The binder covers a loop-rich surface of an NAD(P)H-dependent oxidoreductase from unclassified bacteria. An exposed tryptophan stands beside a glycine and a glutamine, a second loop offers proline, methionine and backbone groups, and the chain's far end adds leucine and positive charge.

The structures here, and every gain, loss or lack of change reported, are computed estimates, not measurements. Whether any of these designs really binds is unknown.

Target sequence: MALFLVGCSTPLIPRERSSNMEIITALNWRYAVKKFDKSRKVPAETVEKLIEAVRLTPTSLGMQPFRLVVVEDRALLASLDEHCWGQIQPGTCSHLFVLATLKTIDTAYIDKMVNMAIAERDLGDKGQRLRDMVQGFLGRQTEEETARWAAKQAYIGLGQLMTVAAVEGIDTCPMEGFLPAQVDAALGLADKDLQSVLLCPIGYRAEDDHHQHYKKLRVPTSEFTIRI

Starting binder, the first baseline: SNEELLKMVREMFRAVGQVHNLSDDSYLDEEEVKEMIEVAKKLLASGKYEFTDEQRETLEDIAENGEEADAETLRKFGLVLSAVLAAS

The two are predicted to dock like this:
Amino acid sequence: MALFLVGCSTPLIPRERSSNMEIITALNWRYAVKKFDKSRKVPAETVEKLIEAVRLTPTSLGMQPFRLVVVEDRALLASLDEHCWGQIQPGTCSHLFVLATLKTIDTAYIDKMVNMAIAERDLGDKGQRLRDMVQGFLGRQTEEETARWAAKQAYIGLGQLMTVAAVEGIDTCPMEGFLPAQVDAALGLADKDLQSVLLCPIGYRAEDDHHQHYKKLRVPTSEFTIRI
Amino acid sequence: SNEELLKMVREMFRAVGQVHNLSDDSYLDEEEVKEMIEVAKKLLASGKYEFTDEQRETLEDIAENGEEADAETLRKFGLVLSAVLAAS
């Protein structure tokens, strides 16, 4: 059944409500989950949607310097709790998403990404200017500066992930509380040229996680917002 | 007992880890701070672990000044707890 706005002759088709929330309602509804319901699993179709949400992340210079690692195996998930300071979100979640940056961001990687842009946009001579600009920017950075730059891009992806998950009625926990070297070793990330930056277990909150009942703590909008 | 101490260490390890998540509740409450100080004191007194100079300094700082611990101190403390659990 189509819904109509007052004074509008064109029907406004409502979004399907079975799995989606209004965005601000969803952002109020979500929280950093402390314990998931291990008996509930996010449907594969929804997991693929969340993967796509992260893949569509805009990144600096279009360089896409991070990847998404998806862990679903129950035994592996349970083994990760000790590498996350004993936190139980990995062992109770449906899937663990790991946002991991490329360890090698060199001339060959830049050429790969620029060549993709040249082909897709039919850039011709402009492709060399793009390559020169990217090479110049990254070439002036230390390895540590490049790693921090890449990590910033992963944080954009985390924001998109959590927002889309909330709208889909999927719980998350954005984690910095883990031991990167141990998680990377446990997942074999070095062999994939990756280093973990963020963990984000996804699933459904446990009924007995009482943090779900806490109201959001936010600086008032009038203080948060500087209007000029 | 050692078994009870290790249980306290595991619970404190989790509490410290949660401080470092992206959450509204990224802090230790008053009772958790008291337990953190107690864990540090008990680890120093136990005689069962060989700490590096840095690890010992972190435990002593927590034992003496734990109510004023900042996020960096909590991260260092968590690494000491991790080492204790690995050695157990």
């Amino acid at each position: 059944m189509a819904l109509f706005l007052v004074g509008c002759s064109t029907p406004l088709i409502p979004r399907e409500r079975s799995s989606n929330m209004e965005i601000i309602t969803a952002l109020n509804w979500r929280y950093a989950v402390k314990k998931f319901d291990k008996s509930r699993k996010v449907p594969a179709e929804t997991v693929e949607k969340l993967i796509e949400a992260v893949r569509l992340t805009p990144t600096s210079l279009g360089m896409q310097p991070f990847r998404l690692v998806v862990v679903e195996d129950r035994a592996l998930l349970a083994s990760l709790d000790e590498h996350c300071w004993g936190q139980i979100q990995p062992g109770t979640c449906s899937h663990l998403f790991v946002l991991a940056t490329l360890k090698t961001i060199d001339t060959a990687y830049i050429d790969k990404m620029v060549n993709m842009a040249i082909a897709e946009r039919d850039l011709g001579d402009k492709g060399q200017r793009l390559r020169d600009m990217v090479q110049g920017f990254l070439g002036r950075q230390t390895e540590e500066e490049t790693a921090r730059w890449a990590a910033k891009q992963a944080y954009i992806g985390l924001g998109q992930l959590m927002t889309v998950a909330a709208v889909e009625g999927i719980d998350t926990c954005p984690m910095e509380g883990f031991l990167p070297a141990q998680v990377d070793a446990a997942l074999g990330l070095a062999d994939k040229d990756l280093q973990s930056v963020l963990l984000c277990p996804i699933g459904y909150r446990a009924e007995d996680d009482h943090h779900q009942h806490y109201k959001k703590l936010r600086v008032p909008t009038s203080e948060f917002t500087i209007r000029i | 007992s050692n078994e009870e101490l290790l249980k306290m260490v595991r619970e404190m390890f989790r509490a410290v880890g949660q401080v470092h998540n992206l959450s509204d509740d990224s802090y230790l409450d008053e009772e958790e701070v008291k337990e953190m100080i107690e864990v540090a004191k008990k680890l120093l007194a136990s005689g069962k672990y060989e700490f590096t100079d840095e690890q010992r300094e972190t435990l002593e700082d927590i034992a003496e000044n734990g109510e004023e611990a900042d996020a960096e101190t909590l991260r260092k403390f968590g690494l000491v707890l991790s080492a204790v659990l690995a050695a157990s």

Q: Where does the starting binder touch the target?

A: Mostly through the end of its helix 1 and the loop that follows. Phe13, Arg14, Val16 and His20 lie along target Trp85 and Gly86. Gly17, Gln18 and Asn21 meet target Gln87. Leu22 sits on target Pro174 and Glu176, Ser23 hydrogen-bonds to target Lys34, and Asp24 and Asp25 reach the target's far end, around His211, Tyr214, Leu217 and Arg218.

## Variant 1: H20L and L22Y

Q: In the baseline, His20 on helix 1 packs on target Trp85 and shares a backbone-backbone hydrogen bond with target Gly177. Leu22, in the loop, packs on target Pro174 and Glu176 and pairs with Pro174 through the backbone. What do H20L and L22Y do together?

A: The variant is predicted to bind much more weakly, so the baseline stays. Tyr22 gains contacts with target Tyr155 and a hydrogen bond to Glu176, but Leu20 keeps only the Trp85 packing. The lost backbone bond to Gly177 may be part of the cost.

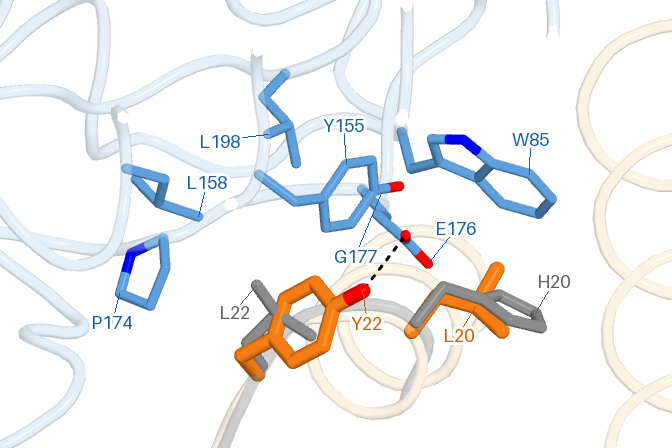
Close-up of H20L and L22Y, with old side chains gray, new ones orange, and target residues including Trp85, Tyr155, Pro174, Glu176 and Gly177 blue. Throughout, dashed lines are the polar contacts of just the one model drawn; the description keeps to bonds found in a majority of the models.

## Variant 2: R14F and D24N

Q: Arg14 pairs with target Trp85 through the backbone, while its side chain hydrogen-bonds to the backbone of Gly86 and packs on Gly86 and Gln87. Asp24, in the loop, packs on target Leu217, hydrogen-bonds to its backbone and forms a salt bridge with Arg218. How does a variant with R14F and D24N fare?

A: It underperforms the baseline in silico by a wide margin and is not carried forward. The model settles on no reliable placement, so new contacts cannot be read. Asn24 is neutral and cannot form the salt bridge with Arg218, a plausible part of the loss.

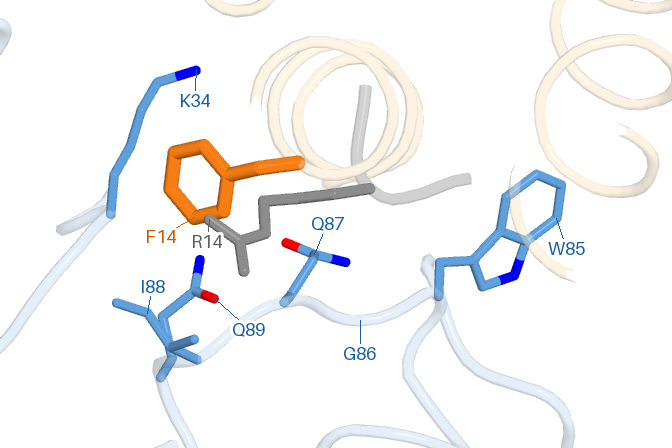
Close-up of R14F beside target Trp85, Gly86 and Gln87.

## Variant 3: V16W and H20V

Q: Val16 packs on target Trp85, as does His20, which also holds its backbone bond to Gly177. What happens when V16W and H20V are combined?

A: The prediction is far worse binding, and the baseline is unchanged. With no dependable pose, the contacts cannot say why. Tryptophan is much bulkier than valine and may not fit at position 16.

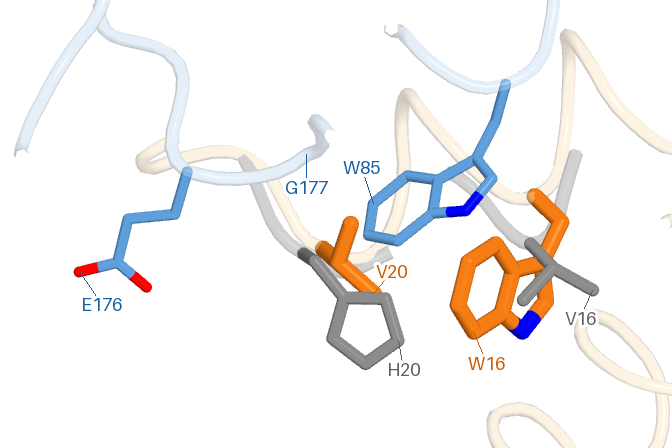
Close-up of V16W and H20V near target Trp85, Glu176 and Gly177.

## Variant 4: F13M and N21Y

Q: Phe13 packs on target Trp85. Asn21, at the start of the loop, hydrogen-bonds to target Gln87 and to the backbone of Gly177, and packs on Met175. Does the pair F13M and N21Y help or hurt?

A: It hurts: in silico, the variant falls far below the baseline, which remains in place. Its interface is not confidently modelled. Tyrosine is larger than asparagine and lacks its amide, so the hydrogen bonds of Asn21 are probably hard to replace.

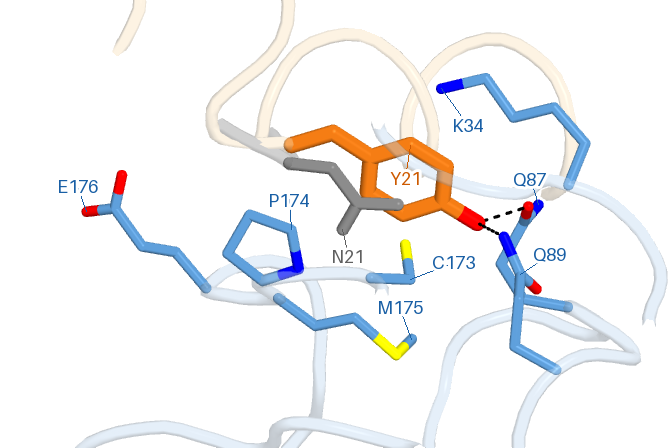
Close-up of N21Y among target residues including Gln87, Pro174, Met175 and Glu176.

## Variant 5: Q18T and N21T

Q: Gln18 packs on target Gln87, next to the hydrogen bonds that Asn21 makes with Gln87 and Gly177. What if both become threonine, through Q18T and N21T?

A: This variant is predicted to bind much more weakly, and the baseline holds. Again the binder has no trustworthy position. Threonine is polar but has no amide, which may leave it a poor stand-in for Asn21; the share due to Q18T is unknown.

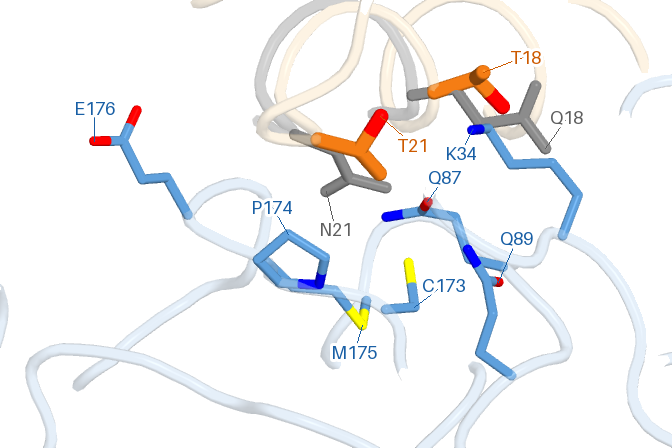
Close-up of Q18T and N21T near target residues including Lys34, Gln87, Met175 and Glu176.

## Variant 6: Q18E and L22F

Q: Gln18 still rests on target Gln87, and Leu22 on target Pro174 and Glu176. How do Q18E, which adds a negative charge, and L22F, which adds an aromatic ring, compare with the baseline?

A: They underperform it in silico, though less severely than the variants so far, and are set aside. Glu18 keeps its packing, and Phe22 spreads over target Tyr155, Leu158, Pro174, Met175, Glu176 and Leu198. The backbone of Gly17, however, loses its hydrogen bond to Gln87, which may outweigh the wider packing.

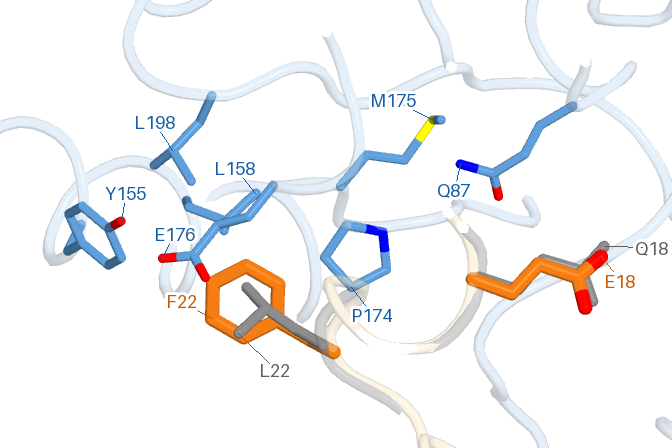
Close-up of Q18E and L22F with target residues including Gln87, Tyr155, Leu158, Pro174 and Met175.

## Variant 7: G17L and N21M

Q: Gly17 has no side chain, and its backbone hydrogen-bonds to target Gln87. Asn21 bonds to Gln87 and Gly177. What do G17L and N21M change?

A: Predicted binding becomes far worse, so the baseline stands. No contact can be assigned with confidence. Leucine puts bulk where glycine had none, and this may disturb the close approach to Gln87.

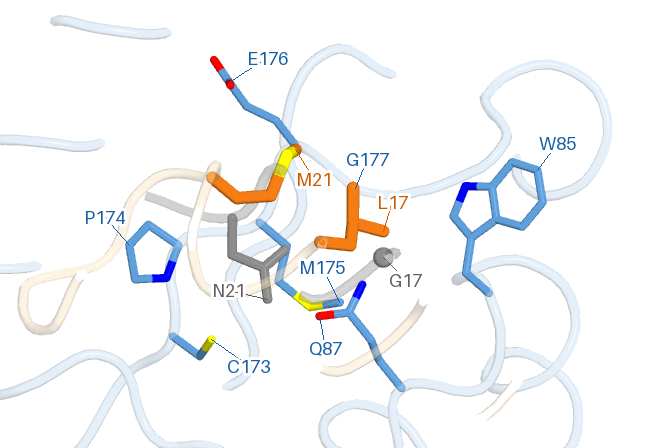
Close-up of G17L and N21M near target residues including Trp85, Gln87, Met175 and Gly177.

## Variant 8: H20F and S82N

Q: His20 packs on target Trp85 and bonds to Gly177 through the backbone. Ser82, on helix 4, only grazes target Leu179 and Gln182. How does a variant with H20F and S82N compare?

A: It outperforms the baseline in silico and becomes the new baseline. Phe20 keeps the backbone bond to Gly177 but no longer shows packing on Trp85, Asn82 stays at the fringe, and Gln18 gains a hydrogen bond to target Lys34. These contacts do not fully explain the gain; phenylalanine's greater hydrophobicity may contribute.

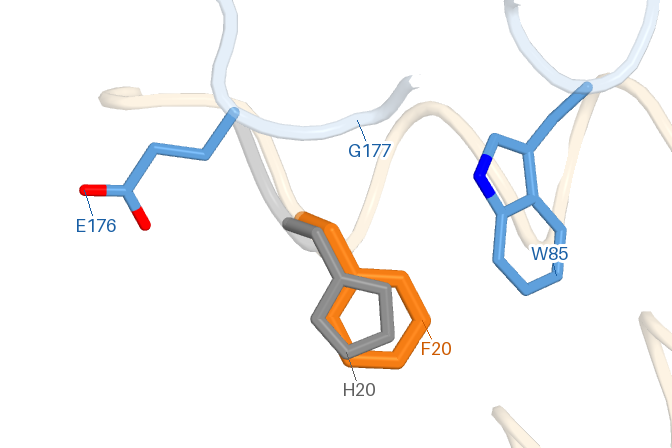
Close-up of H20F near target Trp85, Glu176 and Gly177.

## Variant 9: N21S and R75A

Q: In the new baseline, Asn21 still hydrogen-bonds to target Gln87 and Gly177, while Arg75 on helix 4 makes slight contact with Trp85. What is the effect of N21S with R75A?

A: The variant is predicted to bind much more weakly and is dropped. Its pose is too uncertain to interpret. Serine is smaller than asparagine and has no amide, so it may not span the same contacts.

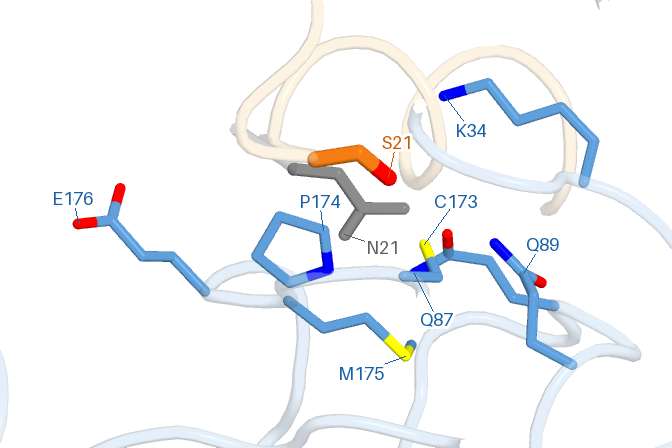
Close-up of N21S among target residues including Lys34, Gln87, Met175 and Glu176.

## Variant 10: R14N and G78V

Q: Arg14 has its backbone pairing with target Trp85 and its side-chain bond to the backbone of Gly86. Gly78, on helix 4, lies at the edge of Trp85. Do R14N and G78V improve matters?

A: No; in silico they fall far short of the baseline, which stays. Val78 now packs on Trp85, but Asn14 touches only Gly86, and Val16 loses its packing on Trp85. The missing backbone bond between position 14 and Trp85 is a likely cost.

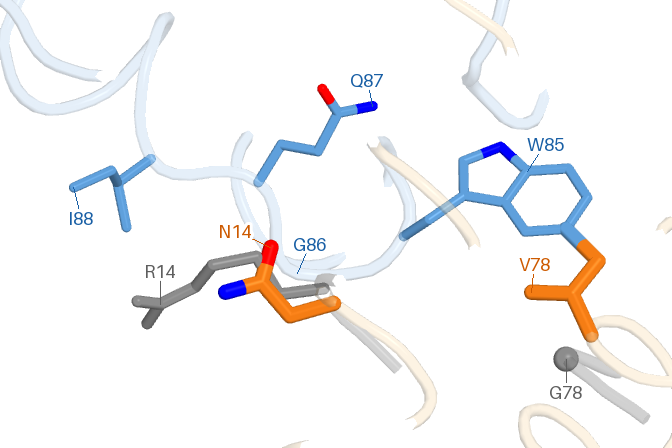
Close-up of R14N and G78V around target Trp85, Gly86 and Gln87.

## Variant 11: L22Y and L79R

Q: Leu22 sits on target Pro174 and Glu176, and Leu79 on helix 4 has marginal contact with Trp85 and Leu179. What follows from L22Y with L79R?

A: Much weaker binding is predicted, and the baseline is kept. Tyr22 hydrogen-bonds to target Tyr155 and Glu176 and retains its backbone bond to Pro174, yet Arg79 finds no lasting partner. Placing a charge where a hydrophobic leucine sat may be costly, though the two effects are not separated.

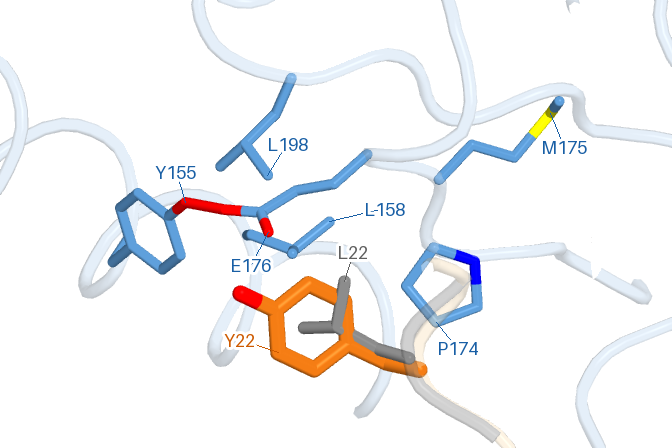
Close-up of L22Y near target residues including Tyr155, Pro174, Met175 and Glu176.

## Variant 12: F13H and F20I

Q: Phe13 now packs on target Trp85 and Gly86, and Phe20 pairs with Gly177 through the backbone. How does the variant with F13H and F20I perform?

A: It is predicted to bind worse than the baseline, which does not change. His13 packs on Trp85 and its side chain hydrogen-bonds to that residue's backbone. Ile20 packs on Trp85, Glu176 and Gly177, and Leu79 also reaches Trp85. Despite this added packing, the backbone bond to Gly177 is gone, a possible reason for the drop.

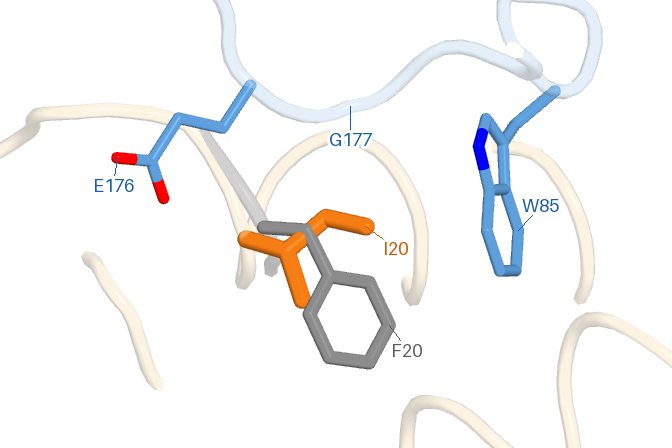
Close-up of F20I near target Trp85, Glu176 and Gly177.

## Variant 13: F13T and R14V

Q: Phe13 covers target Trp85 and Gly86; Arg14 packs on Gly86 and Gln87, bonding to Trp85 and Gly86. What happens when both shrink, through F13T and R14V?

A: The variant is predicted to bind more tightly and replaces the baseline. Thr13 still packs on Trp85. Val14 keeps the backbone bond to Trp85 and the packing on Gly86 and Gln87, giving up only the side-chain bond to Gly86, and Asn82 now packs on Leu179. Arg14 shows no charged partner on the target, so losing its charge may cost little.

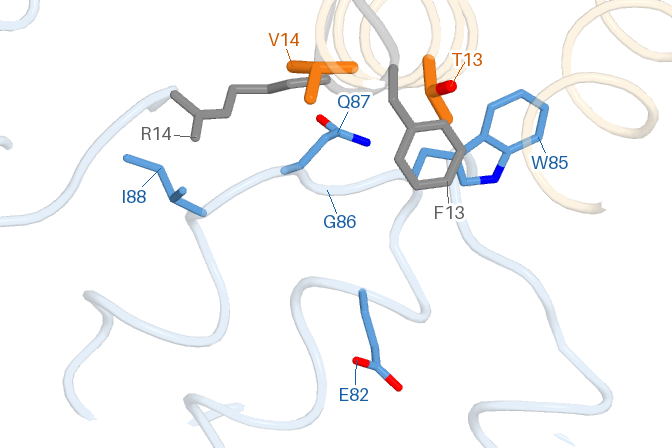
Close-up of F13T and R14V with target residues including Glu82, Trp85, Gly86 and Gln87.

## Variant 14: V16L and A83D

Q: Val16 packs on target Trp85, and Ala83, on helix 4, has no steady contact with the target. Where do V16L and A83D lead?

A: To better predicted binding, and to a new baseline. Leu16 packs on Trp85, Phe20 now does too, and Gln18 packs on Lys34. Asp83 remains without a target contact. Leucine offers more hydrophobic surface than valine, which plausibly suits Trp85.

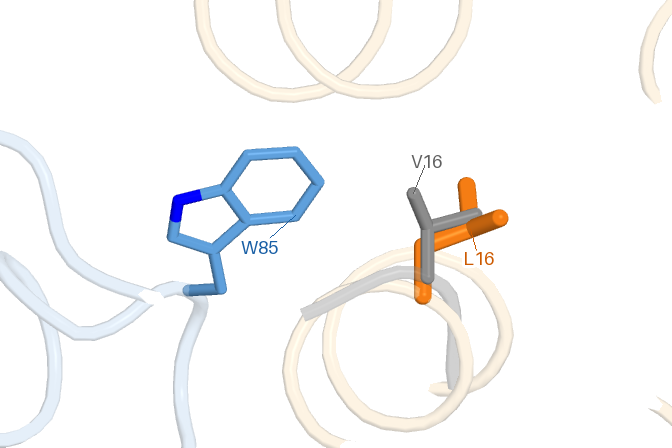
Close-up of V16L against target Trp85.

## Variant 15: G17Y and R75D

Q: Gly17's backbone bonds to target Gln87, and Arg75 brushes Trp85. Can G17Y and R75D improve on this?

A: The variant underperforms in silico by a large margin, so the baseline remains. Tyr17 packs on Trp85, but Leu16 and Phe20 lose their packing there, Val14 loses its backbone bond, and Asp75 contacts nothing steadily. New contacts from Asn21, Asp24 and Tyr27 do not compensate. Tyrosine's bulk probably displaces its neighbors.

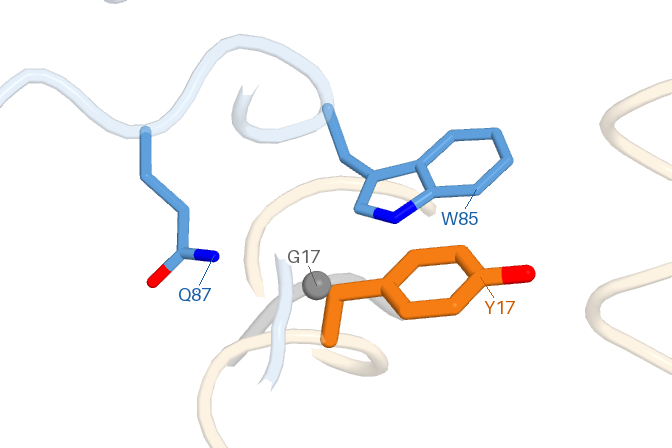
Close-up of G17Y near target Trp85 and Gln87.

## Variant 16: D24M and N82I

Q: Asp24 packs on target Leu217, bonds to its backbone and pairs with Arg218, while Asn82 packs on Leu179. What do D24M and N82I do?

A: They are predicted to weaken binding, and the baseline is retained. Ile82 packs on both Trp85 and Leu179, but Met24 has only a faint contact with Leu217. Uncharged methionine cannot form the salt bridge to Arg218, a likely contributor.

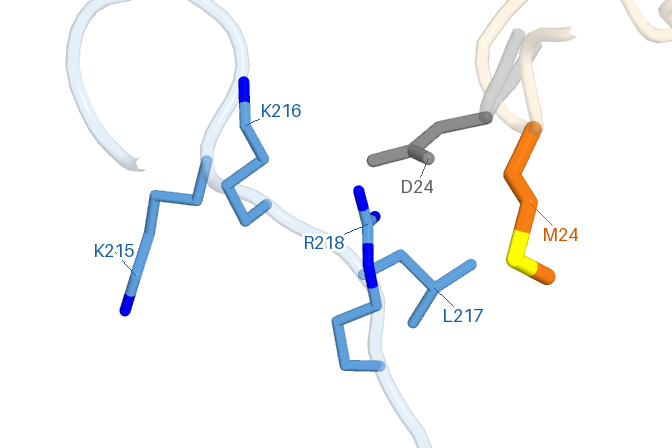
Close-up of D24M near target Lys215, Lys216, Leu217 and Arg218.

## Variant 17: T13I and G17L

Q: Thr13 packs on target Trp85, beside Gly17 and its backbone bond to Gln87. How does the combination of T13I and G17L rank?

A: Far below the baseline in silico, so nothing is carried forward. The model gives no firm arrangement. Added bulk at position 17 is again a plausible problem, but the part played by T13I is unresolved.

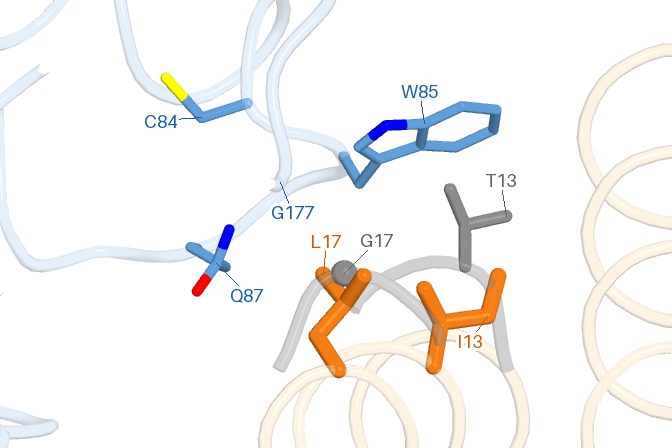
Close-up of T13I and G17L near target Cys84, Trp85, Gln87 and Gly177.

## Variant 18: G17H and N82I

Q: Gly17 bonds to target Gln87 through its backbone, and Asn82 packs on Leu179. What is the result of G17H with N82I?

A: Predicted binding is much worse, and the baseline is unchanged. Once more no pose is reliable enough to show contacts. Histidine, like the other replacements, adds a side chain where glycine has none, which may be what the site cannot accept.

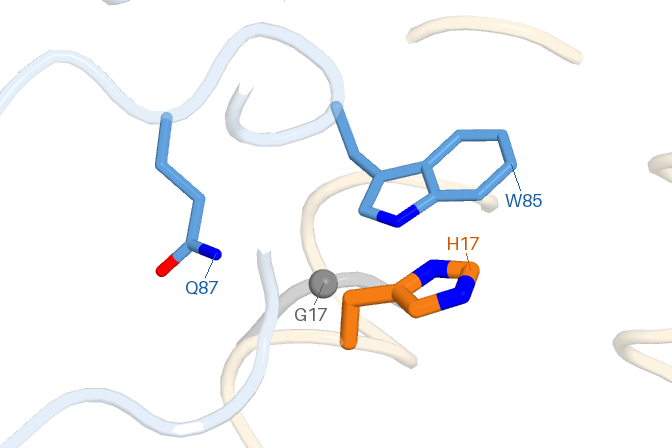
Close-up of G17H near target Trp85 and Gln87.

## The best design

Q: Which design is best overall?

A: The one reached with V16L and A83D, which also carries F13T, R14V, H20F and S82N. It is predicted to bind far better than the starting binder.

Final binder: SNEELLKMVREMTVALGQVFNLSDDSYLDEEEVKEMIEVAKKLLASGKYEFTDEQRETLEDIAENGEEADAETLRKFGLVLNDVLAAS

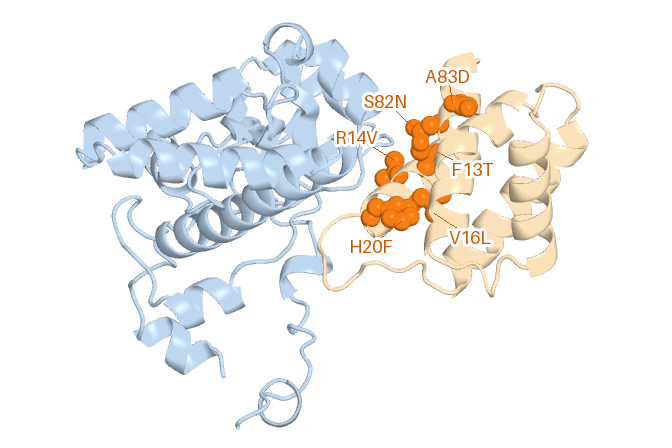
The whole final complex, with the target pale blue, the binder pale orange, and side chains that differ from the start shown as orange spheres.

## What this target wants

Q: What do the predictions favor in a binder for this surface?

A: They favor a helix lying close along target Trp85, Gly86 and Gln87. Position 16 suits a mid-sized hydrophobic residue: leucine appears in a gain, tryptophan in a large loss. Position 20 seems to prefer phenylalanine, since leucine, valine and isoleucine all appear in losing variants. Threonine at 13 and valine at 14 are favored as a pair, with their separate effects unknown.

Position 17 is best left as glycine; leucine, tyrosine and histidine all accompany large losses. Asn21 also looks worth keeping, because tyrosine, threonine, methionine and serine all fare far worse. Leu22 is the safer choice at its position, as tyrosine and phenylalanine add contacts without a predicted gain. Asp24 supplies a negative charge for target Arg218, and both neutral replacements lose.

On helix 4, asparagine at 82 is acceptable, while the benefit of Asp83 is unproven. The main things to avoid are bulk at position 17, loss of the asparagine at 21, and trading backbone bonds for extra packing. Most mutations came in pairs, so these remain leanings, not proofs.